User: How does this starting nanobody sit on its target, an acyl carrier protein from Streptomyces?

Target: MNAAEVVNTLLVQRFGVAPADITHETPLRTLRLDSLALEELRVLIEERLDIDLDEVSLTPRNTVGQLVTAVDGNVPA

Starting design: QLQLVESGGGLVQAGGSMRLSCAASRNISRTAMGWHRQAPGKQRELVAKILRRATDYADSVKGRFTISRDNTKNTVYLQMNSLKVEDTAVYYCAAEERFRVWAYWGQGTQVTVSS

Predicted starting complex, target first:
Amino acid sequence: MNAAEVVNTLLVQRFGVAPADITHETPLRTLRLDSLALEELRVLIEERLDIDLDEVSLTPRNTVGQLVTAVDGNVPA
Amino acid sequence: QLQLVESGGGLVQAGGSMRLSCAASRNISRTAMGWHRQAPGKQRELVAKILRRATDYADSVKGRFTISRDNTKNTVYLQMNSLKVEDTAVYYCAAEERFRVWAYWGQGTQVTVSS
């Protein structure tokens, strides 16, 4: 499962985000992901992909696309 | 599975300070931890929550209470400053299982604030 699939699945299934609201340009804060919710999402992604995102700089001002890019850059080849 | 043990409660005068500790039996670095309190005759309420470095607080304690953690000791703290009589309660440490439910609880520690 690739980075985009994991992120989209978690946003929909765990955070109740409507799929139509998810675009590359969508800021995470508009999906009601405050700092705590973003940390929850980060932990869930780390578990699904068996990666470490502790050093990745992400805030609710970042977009879904920026999140996917950051996650993808940490998935081993 | 996960055991939580609180310490640090007791009697303190209004305006004073107190620090609660919660020792966890295993690694909590990726676990959402919280302090809850229950005053006599009231429902238990979440006071502070921490996950990694992100925190949130009940409005009634913002600016006075600080939640923190020491991952090397698997310990969560609640620093309580400018204490009010209204802060009198049993304080519980809790851990959230998979971000859905507060599944693990300590036995609680009494904090009594006298005027």

Expert: It lies against a largely helical, acidic surface. Binder R30, K49, R52 and R98 form salt bridges to target carboxylates, while binder L51 rests on target E39 and E40, and binder F99 on target E40, V43 and L44. Numbering is sequential along each chain, with no antibody scheme. All structures and outcomes here are computed predictions, untested by experiment.

User: Taking the start as the current lead, estimate whether the binder change R30→F improves, impairs, or maintains binding.

Expert: It likely impairs predicted binding. In CDR1, R30 touches target V43 and pairs with E46. Phenylalanine cannot form that salt bridge, which may be why the variant has no reliable pose.

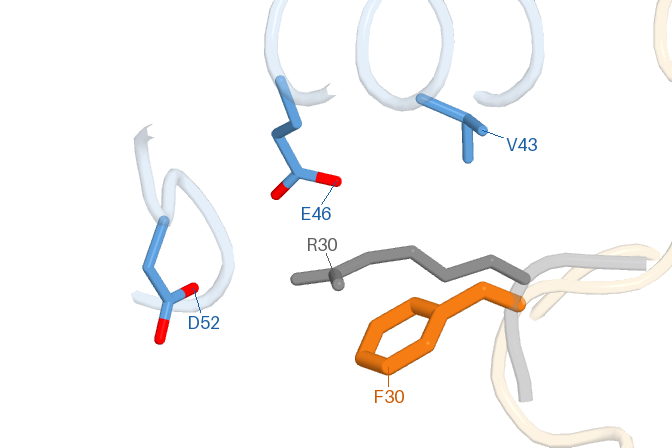
R30→F near target V43, E46 and D52, with the old side chain gray, the new one orange and target residues blue. Here and below, any dashes link polar atoms that lie close in one sampled model; the discussion ignores those that don't recur across predictions.

User: Rate F99→G for its effect on binding.

Expert: Harmful, the predictions suggest. Glycine removes the CDR3 ring that covers target E40, V43 and L44, probably sacrificing hydrophobic packing. No dependable placement emerges.

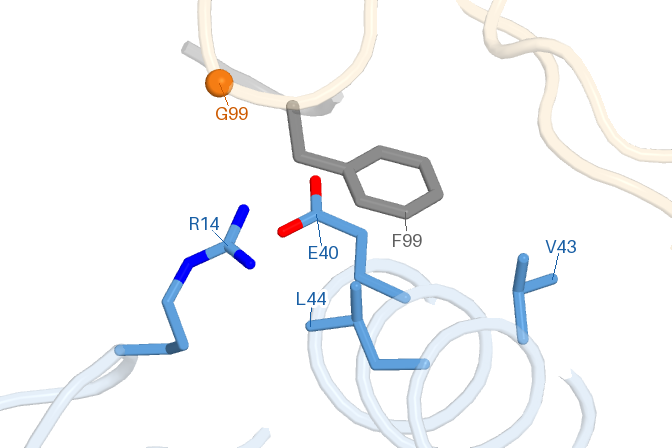
F99→G laid onto the earlier pose, with target R14, E40, V43 and L44.

User: Does binding survive E96→S intact?

Expert: No, it is predicted to weaken greatly. In CDR3, E96 sits near the like charge of target E40, yet removing it leaves the pose uncertain. The contacts don't explain this.

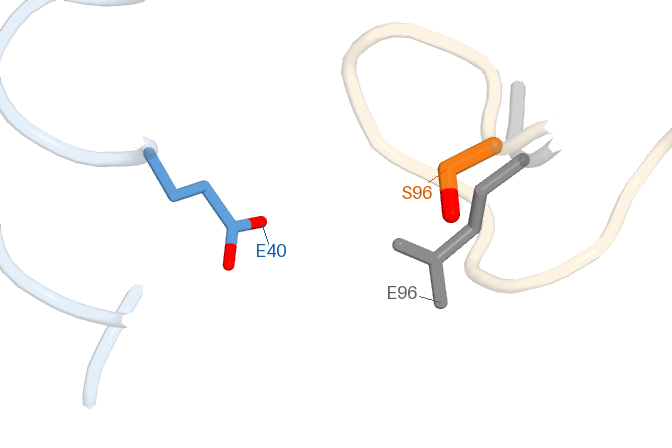
E96→S beside target E40.

User: Is S29→Y an improvement or a regression over the current lead?

Expert: A predicted improvement, and it is carried forward. Serine at this CDR1 position makes no lasting contact, whereas tyrosine lies against target D54 and hydrogen-bonds to it. Its longer reach probably accounts for the gain.

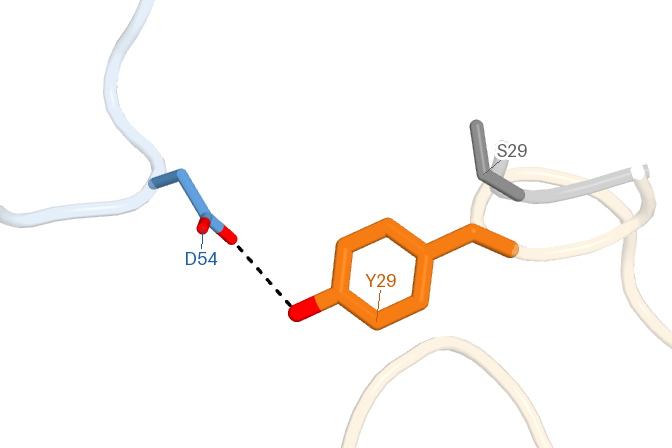
S29→Y beside target D54.

User: Estimate how Y29→R affects binding.

Expert: It likely maintains modelled binding. Arginine trades tyrosine's contacts for salt bridges to target D52 and D54, while binder R30 loses its bridge to D52 and binder R53 its bridge to D54. Gains and losses may cancel, and Y29 stays.

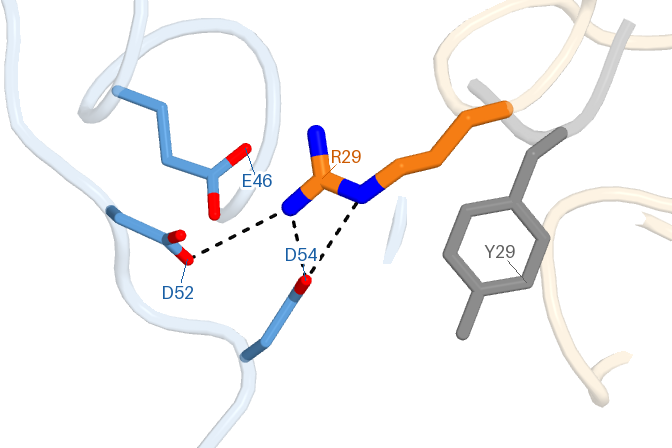
Y29→R with target E46, D52 and D54.

User: How would you rate R52→L?

Expert: Beneficial, by prediction, so it joins the current lead. In CDR2, R52 bridges to target E39, E46 and D54 but sits near the positive R42. Leucine keeps the packing against E39 and adds V43, suggesting that nonpolar contact suits this spot better than charge.

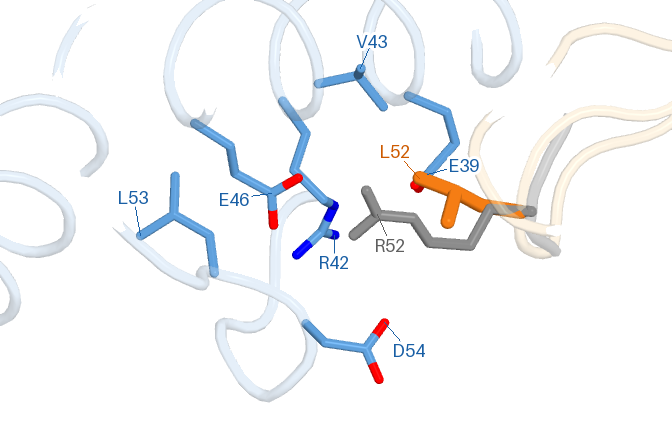
R52→L among target E39, R42, V43, E46, L53 and D54.

User: Does binding hold up under L51→Q?

Expert: No, computed binding falls sharply, with no trustworthy pose. In CDR2, L51 rests against target E39 and E40. Even glutamates offer nonpolar carbon surface, which a polar amide may cover poorly.

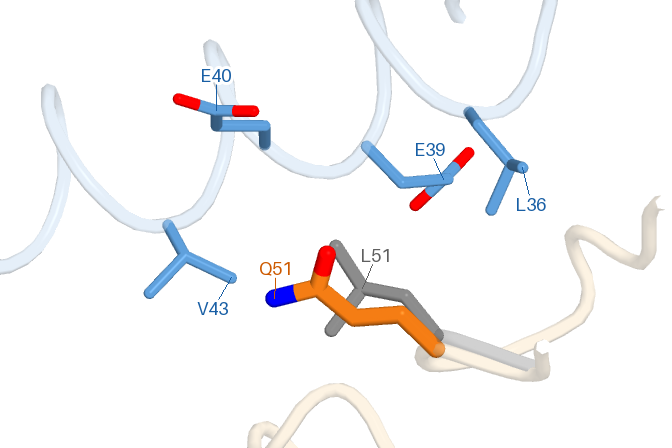
L51→Q laid onto the earlier pose, with target L36, E39, E40 and V43.

User: Is R98→S an advance or a regression?

Expert: An advance in predicted binding, and it becomes the current lead. The backbone of R98, in CDR3, hydrogen-bonds to target R14, while serine has no persistent contact. That loss doesn't explain the gain.

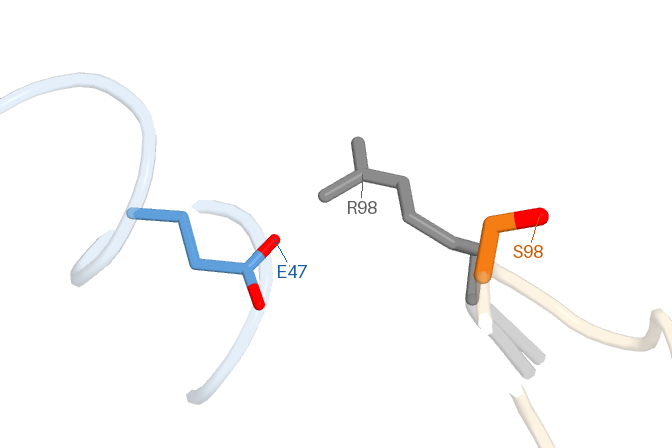
R98→S with target E47.

User: Estimate the effect of reverting with L52→R.

Expert: It is expected to impair binding severely. Arginine regains its salt bridges to target E39, E46 and D54, but gives up V43 and again approaches R42. Binder F99 also loses target R14 and F15, and binder R100 its bridge to E40, so the cost may extend into CDR3.

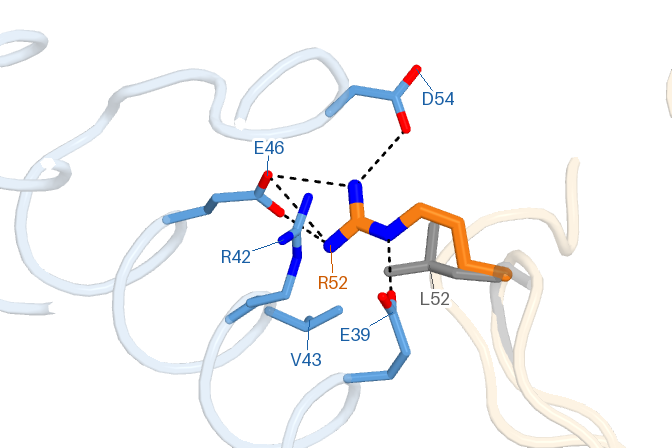
L52→R among target E39, R42, V43, E46 and D54.

User: Rate R100→E as a change to the current lead.

Expert: Very harmful, according to the predictions. In CDR3, R100 now pairs with target E40, whereas glutamate finds no stable partner. Reversing the charge removes that attraction and plausibly adds repulsion.

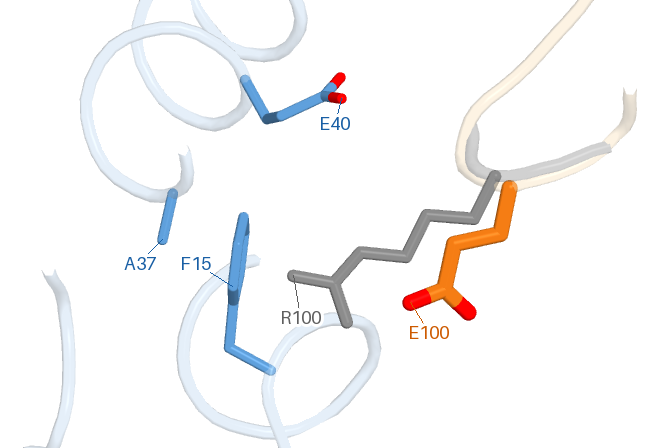
R100→E near target F15, A37 and E40.

User: Does binding come through R30→S intact?

Expert: No, modelled binding is much weaker. R30 bridges to target E46 and D52, while serine only grazes E47. The binder shifts and its Y29 lets go of target D54, suggesting that the long, positive side chain anchors CDR1.

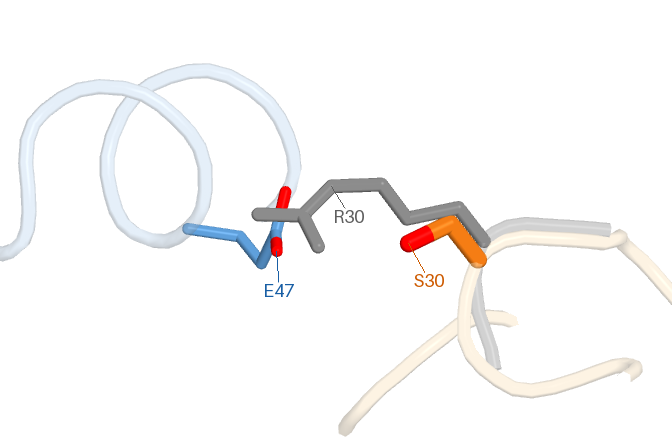
R30→S near target E47, with the old binder laid onto the new pose.

User: Is the F99→H variant an improvement or a regression?

Expert: A large predicted regression. F99 now nestles among target R14, F15, E40 and L44, but histidine merely brushes R14. Its smaller, more polar ring seems a poor match for this partly hydrophobic patch.

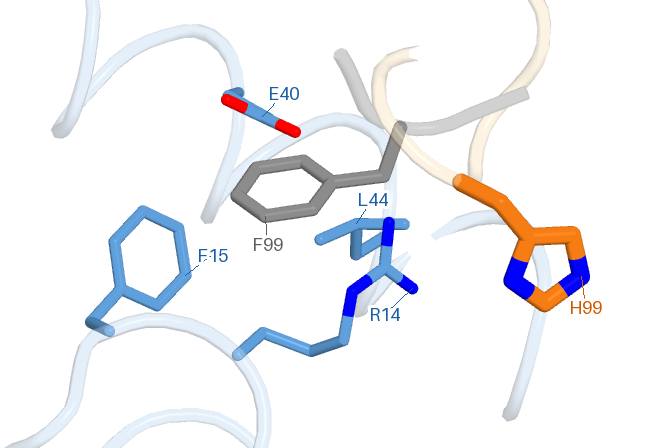
F99→H among target R14, F15, E40 and L44.

User: Estimate whether F99→K helps, hurts, or makes no difference.

Expert: It likely hurts, with a steep computed drop. Of phenylalanine's partners, lysine keeps only a faint touch on target R14, and binder K49 and R53 lose bridges to target E40 and E39, respectively. A flexible, charged chain apparently cannot replace the ring, even beside an acid.

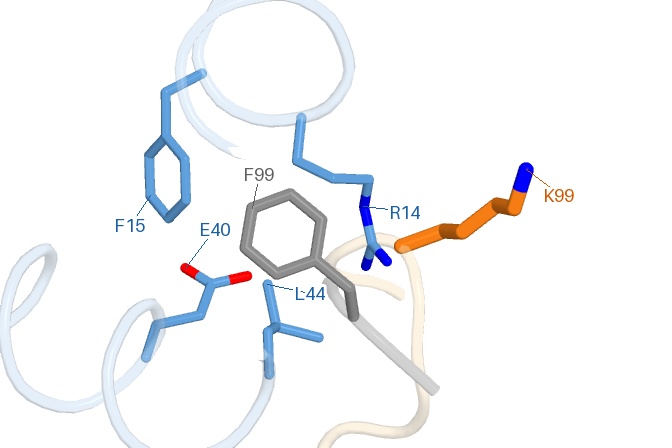
F99→K among target R14, F15, E40 and L44.

User: For this step, rate Y29→S.

Expert: Strongly harmful to predicted binding. Serine loses both the hydrogen bond and the packing with target D54, and binder R30 loses its bridge to target D52. This supports the idea that reach matters here.

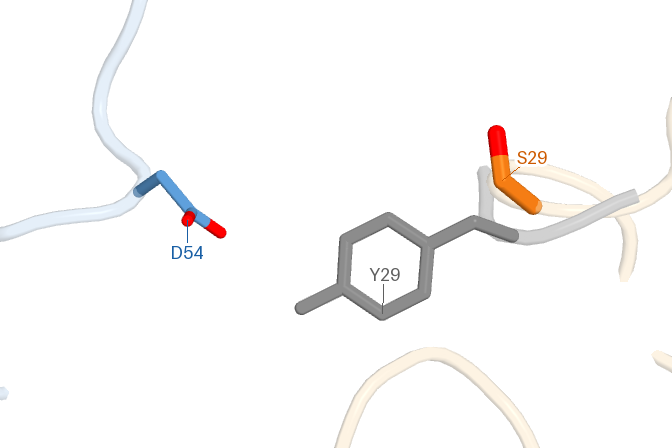
Y29→S beside target D54.

User: Does binding survive L52→N intact?

Expert: No, it is expected to weaken greatly. Asparagine still touches target E39 and adds a hydrogen bond to it, but both it and binder L51 lose target V43. As with arginine, polar bonding seems not to repay the lost hydrophobic contact.

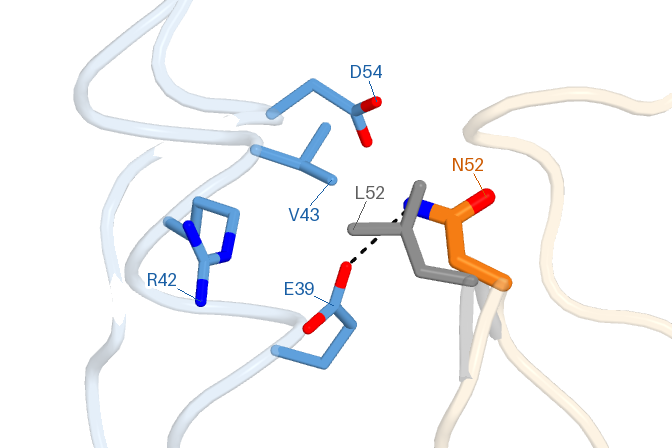
L52→N with target E39, R42, V43 and D54.

User: Is L51→K an improvement or a regression over the current lead?

Expert: A major regression in the predictions. L51 fits against target E39, E40 and V43, and the lysine variant cannot be placed reliably. Together with glutamine's result, this suggests that nonpolar packing matters more here than complementing the acids.

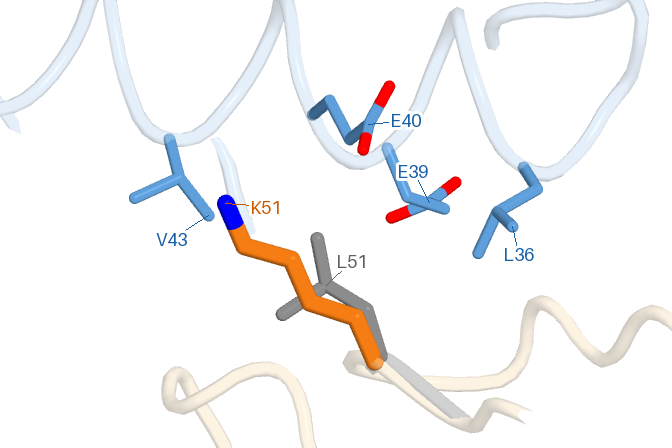
L51→K laid onto the earlier pose, with target L36, E39, E40 and V43.

User: Estimate what R100→Y does to binding.

Expert: It likely impairs modelled binding severely. Tyrosine loses arginine's bridge to target E40 and holds no steady contact, while binder K49 also parts from E40. Since glutamate fares badly too, positive charge appears important here.

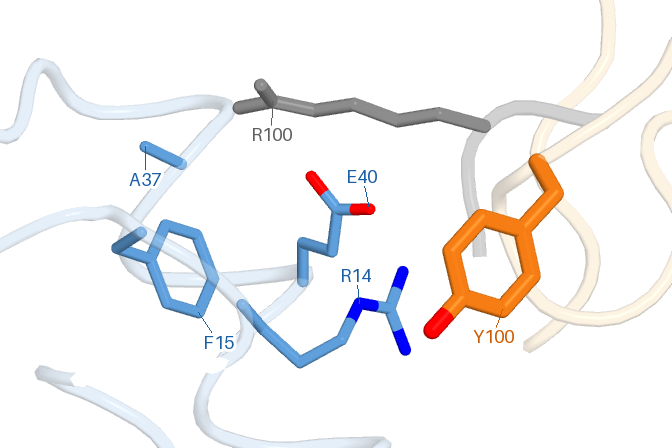
R100→Y near target R14, F15, A37 and E40.

User: Which design ranks best overall?

Expert: The one carrying S29→Y, R52→L and R98→S, which has a confidently modelled interface and is predicted to bind far better than the start.

Final design: QLQLVESGGGLVQAGGSMRLSCAASRNIYRTAMGWHRQAPGKQRELVAKILLRATDYADSVKGRFTISRDNTKNTVYLQMNSLKVEDTAVYYCAAEESFRVWAYWGQGTQVTVSS

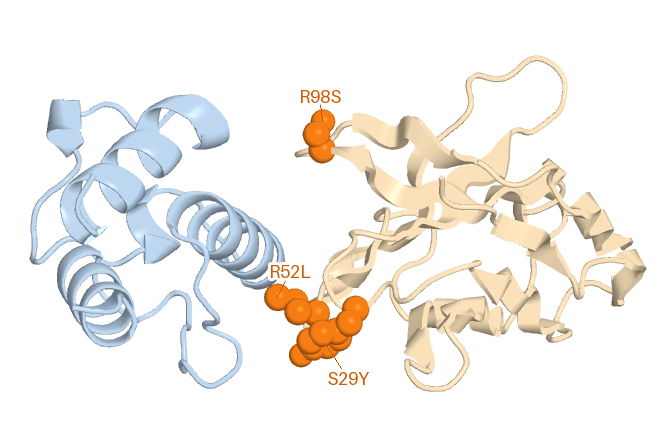
The final complex, with the target pale blue, the binder pale orange and side chains that differ from the start as orange spheres.

User: What does this target want from a binder?

Expert: The predictions favor hydrophobic packing supported by well-placed positive charges. Binder leucines 51 and 52 cover the target helix around E39 and V43, and phenylalanine 99 reaches target F15 and L44. Binder arginine 30 pairs with target E46 and D52, and arginine 100 with target E40. Position 29 favors a side chain long enough to reach target D54, with tyrosine and arginine about equal. Serine is preferred to arginine at 98, and glutamate to serine at 96, for reasons the contacts leave open.

The predictions disfavor polar or charged replacements at binder positions 51, 52 and 99, removing the ring at 99, serine at 29, and giving up arginine at 30 or 100. Although the surface is acidic, they favor keeping the nonpolar contacts over trading them for extra salt bridges.